User: My target is a bacterial DUF3883 domain-containing protein, or possibly one domain of it.

Target: MGWCQISRRVDPDIRRKSELAAENFLVAALREEGYPEDRIERVGHLKLGFGIRAHHVIDEMTGEVHVKRFEVKSRARGQPVRLTTNEWCKAQQFSDTYWLSVIRVSLGESSELVRIKNPAACLDHAKREIVAGRFLEIPAEAVMAVGWCES

Starting minibinder: SPSFRTLFDRIMKIVKRLIDAARSGGSSPEQIARDVRELKRLLKQLDEDELYFVISIIQDFIEALAEQSQ

The predicted pose of the binder on its target:
């Protein structure tokens, strides 16, 4: 980030707004998959270790639902993805219902939305602790090896 | 109305063309004017959060390109 990265400590509001905008990519994808708007919750403000909680109705008769929890990260193509230790712990806790969604961006090309089910299981081998154990970093190639890419 | 992803992808394509034109000087003034008008039209469709996201991404790529030119 040019101006914003250089001054990121000056205005945390800009960073928060960027995170909310990244979630718009995922919300739109979920709507296209048939999730009604009232089944998609933005929960990042609750500090739960993920930003989106979505409810997929399994049985219309009983109202039984499956819950999916999404953390959304945006990265330039080829850059590693970072999760906080809290996000990783929540990924371990919620396992198959936890999804990491990575928006890979480039100039001049369509963005890619890559979804990874249960990243704590399938990416554990590739992660590294950085910044005194406050973050876990996952190489872009590992993300692409296990993720489903949506165009 | 188009989704943010759709607007974002269109914006990034136009920005790439404008950057290429500025670096090469190969585009006509008429083409540049059309791209600027379309870019303005697309940017007006973004809310404040989306605009900040787009600006931050564009700044990153411009800075990366400037470093390559050194």
């Amino acid at each position: 980030m040019g101006w914003c990265q250089i001054s990121r400590r000056v205005d945390p509001d800009i960073r928060r707004k960027s995170e909310l905008a990244a979630e718009n990519f995922l919300v739109a994808a979920l709507r296209e998959e048939g999730y009604p708007e009232d089944r998609i919750e933005r929960v990042g403000h609750l500090k739960l270790g993920f930003g989106i909680r979505a409810h997929h109705v399994i049985d219309e008769m009983t109202g039984e639902v499956h819950v999916k929890r999404f953390e959304v990260k945006s990265r330039a193509r080829g850059q590693p993805v970072r999760l906080t230790t809290n996000e990783w712990c929540k990924a371990q806790q919620f396992s198959d219902t936890y999804w990491l969604s990575v928006i890979r961006v480039s100039l001049g090309e369509s963005s890619e939305l890559v979804r990874i089910k249960n990243p704590a299981a399938c990416l554990d081998h590739a992660k590294r602790e950085i910044v005194a154990g406050r973050f876990l970093e996952i190489p872009a190639e590992a993300v692409m090896a296990v993720g489903w890419c949506e165009s | 109305s188009p989704s943010f992803r759709t607007l974002f992808d269109r914006i990034m394509k136009i920005v790439k063309r404008l950057i290429d034109a500025a670096r090469s000087g190969g585009s006509s003034p008429e083409q540049i004017a059309r791209d600027v008008r379309e870019l303005k039209r697309l940017l007006k469709q973004l809310d404040e959060d989306e605009l900040y996201f787009v600006i931050s991404i564009i700044q990153d790529f411009i800075e990366a390109l400037a470093e390559q030119s050194q």

Where does it sit?

Model: The binder's first and third helices cover a target helix carrying K17, A21 and F25, neighbouring strands, and the loop around L107. Every structure and effect here comes from prediction, with nothing measured in a lab. Each variant is compared with the parent, the best binder so far.

User: Do the binder mutations D to E at position 49 and Y to R at position 52 improve recognition?

Model: No, predicted recognition worsens. Both original residues touch target K17, and Y52 also meets target I14. The variant has no reliable placement. Arginine might repel the lysine, but neither mutation is isolated.

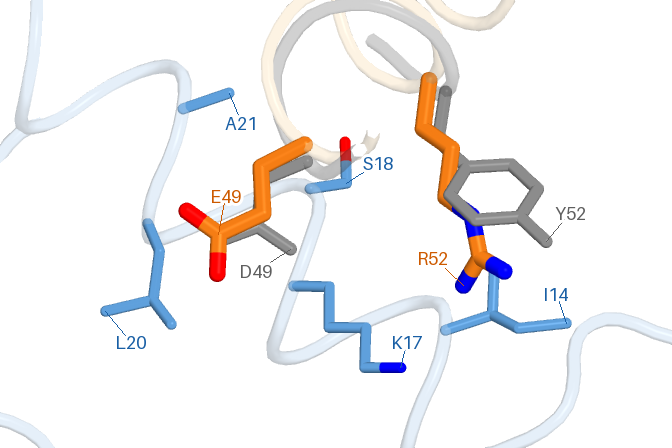
D to E at position 49 and Y to R at position 52 near target I14 and K17, with old side chains gray, new ones orange and target residues blue. Dashes in these pictures mark polar contacts in a single prediction; the text follows the consensus of the predictions, so the two can differ.

User: Is E to W at position 50 tighter or looser?

Model: Looser, as modelled. Binder E50 hydrogen-bonds to target N24, which a bulky indole may be unable to do here. The new contacts are uncertain.

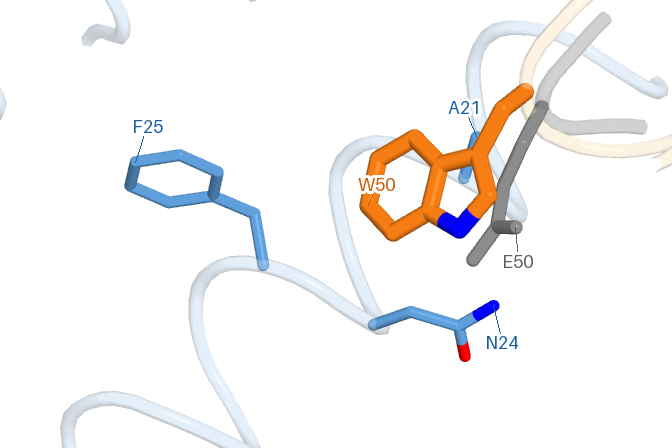
E to W at position 50, beside target N24 and F25.

User: How does K to E at position 16 affect recognition?

Model: Predicted recognition suffers, with no dependable pose. Binder K16 lies against target L107 and G108. Glutamate is shorter and might be repelled by nearby target E109.

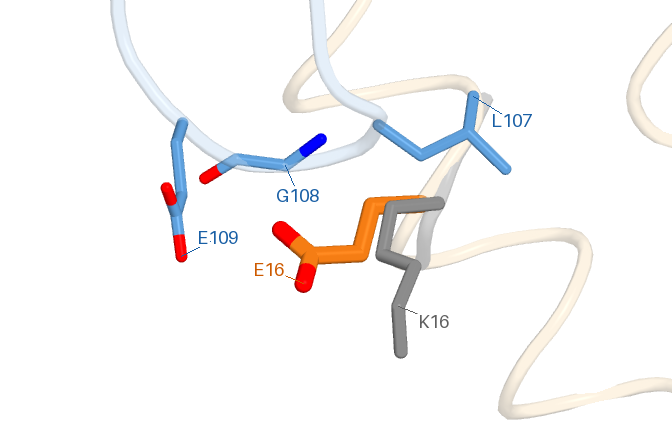
K to E at position 16, overlaid on the parent's pose near target L107 to E109.

User: Is M to R at position 12 positive, negative or null for affinity?

Model: Negative in the prediction, and the docking becomes uncertain. Binder M12 makes a backbone hydrogen bond with target G108. Arginine keeps those backbone atoms, so its charge or bulk is the likelier problem.

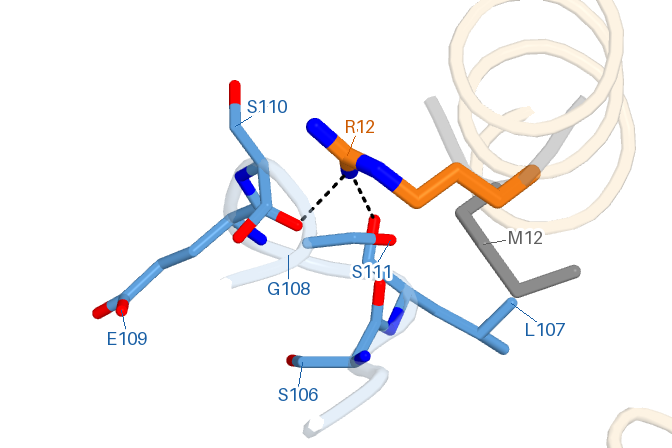
M to R at position 12, beside target S106 to S111.

User: State whether E to Y at position 50 is favourable.

Model: It is predicted to be unfavourable, without a settled pose. Like tryptophan, tyrosine may be a poor substitute for glutamate's hydrogen bond to target N24.

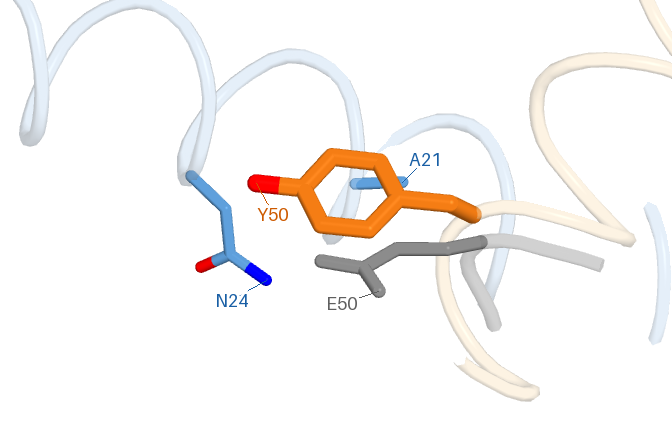
E to Y at position 50, near target A21 and N24.

User: Does S to L at position 56 improve recognition?

Model: Yes, predicted recognition improves greatly. Serine has no lasting contact, whereas leucine reaches target V10 and I14, probably burying their greasy surface. Binder F8 also gains contact with target S111, and binder D60 with target I6. This becomes the parent.

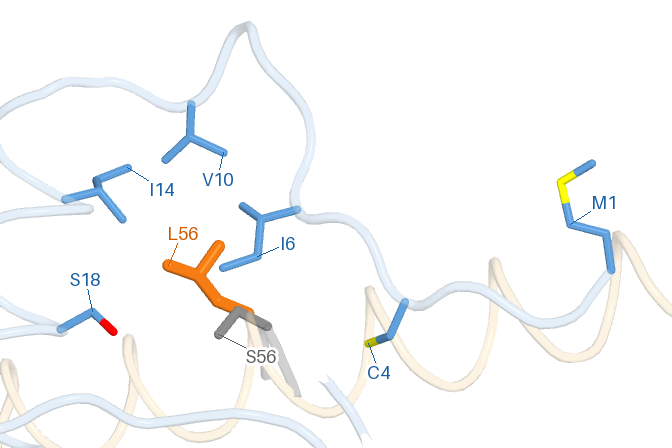
S to L at position 56, with target I6, V10 and I14.

User: Is a variant with I to M at position 55, I to M at position 57 and D to E at position 60 tighter or looser?

Model: Far looser, by prediction, with no trustworthy placement. In the parent, I57 touches target V105, D60 hydrogen-bonds to target I6's backbone, and I55 has no steady partner. This variant cannot separate their effects.

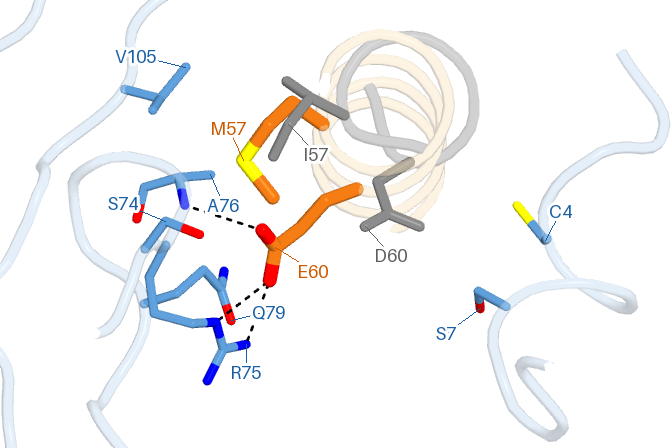
D to E at position 60 and I to M at position 57, near target R75, A76 and V105.

User: What happens with D to N at position 9, E to D at position 50 and F to R at position 61?

Model: Predicted recognition suffers badly, and the pose is unresolved. Binder D9 and E50 hydrogen-bond to target S111 and N24 respectively, while F61 covers target A76 and V105 to L107. Arginine may suit that largely nonpolar patch poorly, though any of these mutations could contribute.

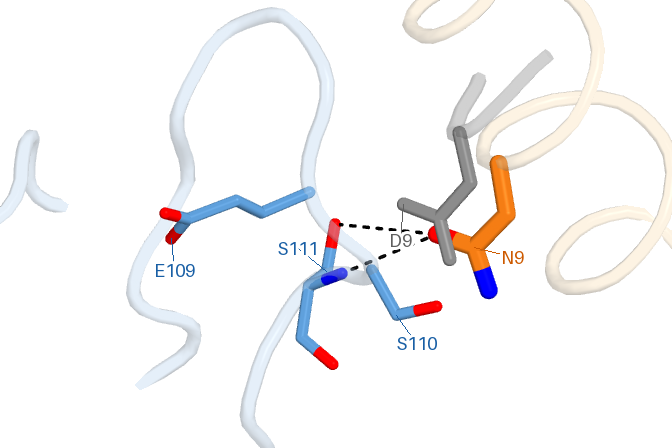
D to N at position 9, beside target E109 to S111.

User: Are K to Y at position 16 and I to V at position 19 positive, negative or null together?

Model: Strongly negative, as computed. Binder K16 rests on target L107 and G108, while I19 only grazes L107. The pair may disturb the fit against this loop, but no reliable structure shows how.

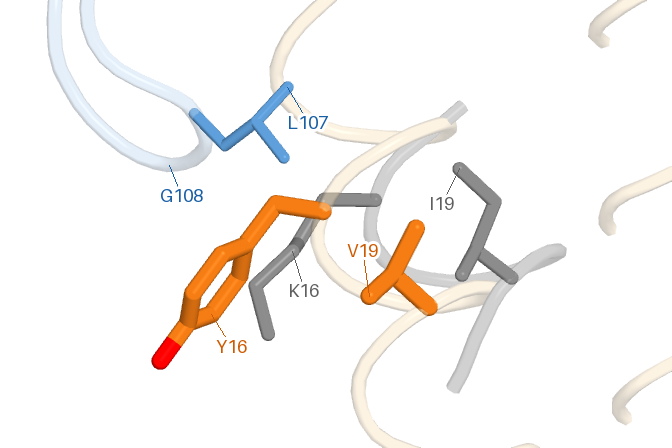
K to Y at position 16 and I to V at position 19, near target L107 and G108.

User: Is combining E to Q at position 50, D to E at position 60 and F to A at position 61 favourable?

Model: The prediction is very unfavourable. The mutations alter the binder's partners for target N24, I6 and the V105 patch at once. With the docking uncertain, none can be singled out.

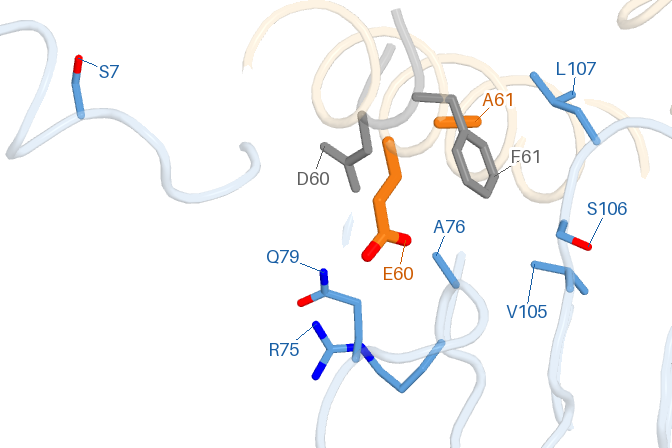
F to A at position 61 and D to E at position 60, near target R75, A76 and L107.

User: Does I to M at position 55 alone improve recognition?

Model: No, predicted recognition worsens sharply, leaving no convincing pose. Binder I55 has no steady target contact, so contacts don't explain this; it may support the binder's own fold. This mutation could account for the earlier loss in the variant containing it.

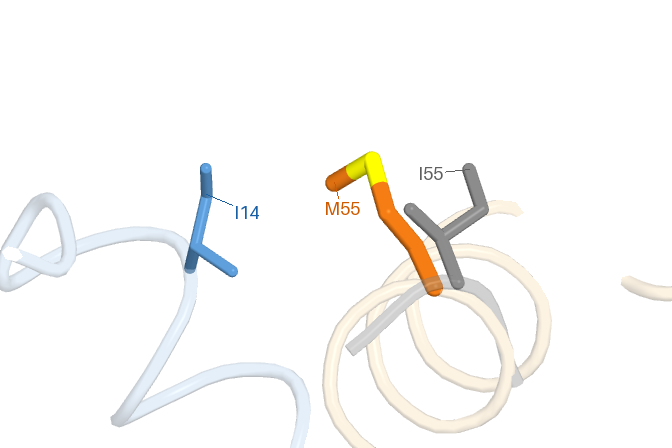
I to M at position 55, with target I14.

User: Is I to M at position 57 with F to A at position 61 tighter or looser?

Model: Much tighter, as modelled. Methionine keeps target V105 and adds S74, while alanine retains only target L107. Binder M12 now meets L107 too. Binder D60 gives up packing against target I6, gaining a salt bridge with target R75 and a hydrogen bond to A76's backbone. Removing the ring may let the helix settle differently, but the credit belongs to the pair, which is carried forward.

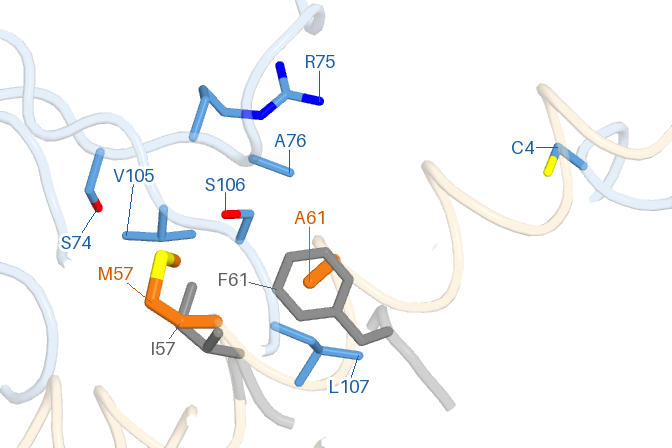
F to A at position 61 and I to M at position 57, near target S74, V105 and L107.

User: What do K to R at position 13, K to M at position 16 and F to Y at position 53 do?

Model: Predicted recognition suffers. Binder positions 13 and 16 keep their loop contacts, and tyrosine keeps phenylalanine's partners while adding a hydrogen bond to target S74. Burying a hydroxyl may be costly, but the contacts don't explain the loss.

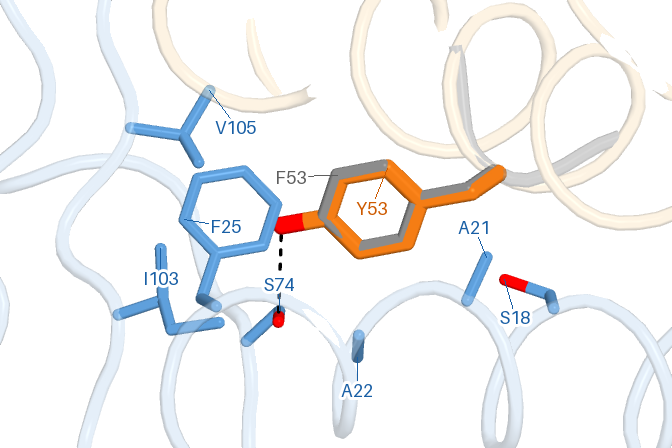
F to Y at position 53, among target A21, F25 and S74.

User: Are M to L at position 12, D to E at position 60 and A to E at position 64 jointly positive, negative or null?

Model: Positive in the prediction, giving a new parent. Leucine adds target V105 to methionine's contacts, and E60 preserves aspartate's bonds. Where alanine merely touches target Q79, E64 hydrogen-bonds to it and to target G78's backbone, and touches A76; binder E67 loses its own bond to Q79. Binder F53 and M57 gain target I103 and R75 respectively. Both packing and polar pairing may contribute.

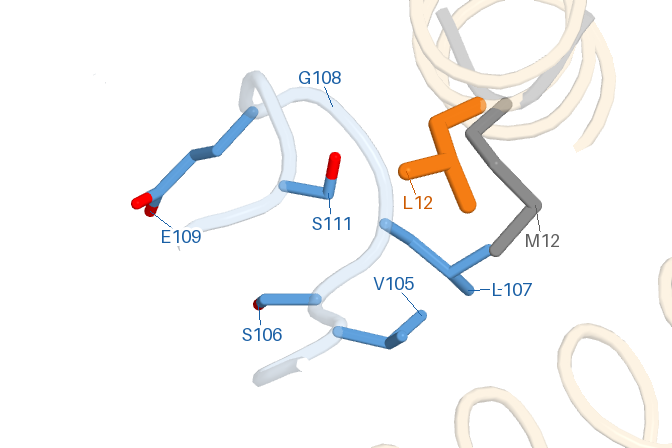
M to L at position 12, near target V105, L107 and G108.

User: State whether A to R at position 61 is favourable.

Model: It is predicted to be highly unfavourable, with no dependable placement. Alanine sits against target L107, where a long, charged side chain probably fits poorly. That agrees with the earlier variant carrying R61.

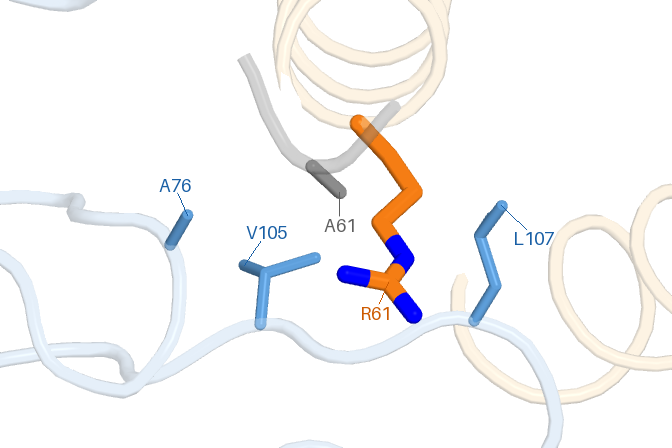
A to R at position 61, near target A76, V105 and L107.

User: Do R to A at position 37 and L to F at position 56 improve recognition?

Model: No; predicted recognition is about the same, so the parent stays. Binder position 37 has no steady target contact either way. Phenylalanine keeps target V10 and I14 and adds S18, suggesting that either hydrophobic residue can cover this patch.

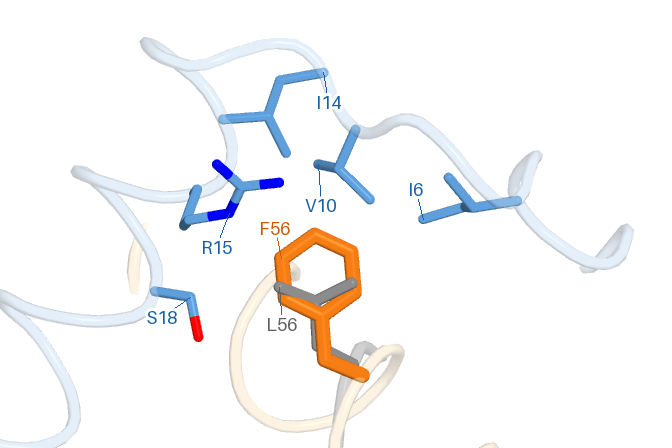
L to F at position 56, with target V10, I14 and S18.

User: Is D to S at position 49 tighter or looser?

Model: Neither; predicted affinity roughly matches the parent, which is retained. Serine still touches target K17 and adds a hydrogen bond to its backbone, so the negative charge seems dispensable here.

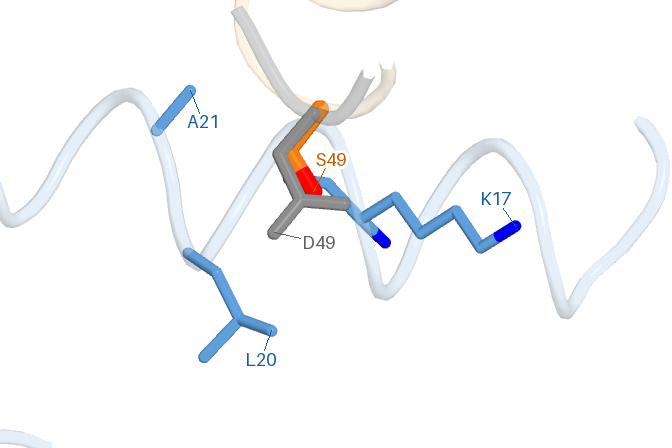
D to S at position 49, beside target K17 and L20.

User: Which design is best overall?

Model: The one carrying L12, L56, M57, E60, A61 and E64. It is predicted to bind far better than the start, with a confidently modelled interface.

Final sequence: SPSFRTLFDRILKIVKRLIDAARSGGSSPEQIARDVRELKRLLKQLDEDELYFVILMIQEAIEELAEQSQ

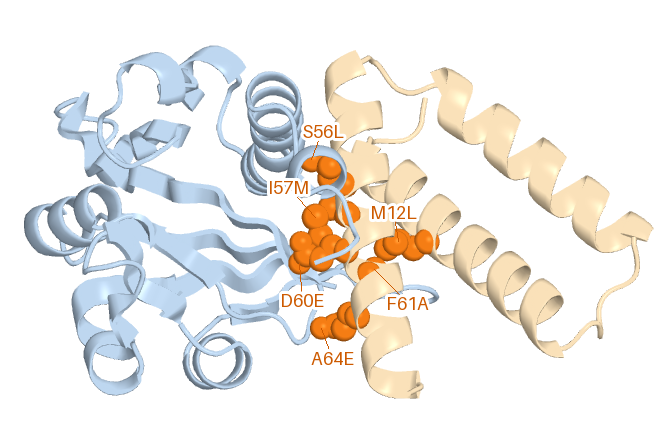
The final complex, with the target pale blue, the binder pale orange and side chains differing from the start as orange spheres.

User: What does this target want from a binder?

Model: The predictions favor a hydrophobic centre: binder F4, F8 and F53 around target F25, L12 and M57 against target V105, and leucine or phenylalanine at 56 over target V10 and I14. Alongside M57, they favor small A61 beside target L107.

Polar contacts frame that centre. Binder R5 and D9 hydrogen-bond to target S111, E48 and E60 pair with target K17 and R75 respectively, and E64 reaches target G78 and Q79, though none is tested alone.

The predictions also favor keeping binder K16 and I55, and avoiding arginine at 12 or 61, glutamate at 16, tryptophan or tyrosine at 50, and methionine at 55.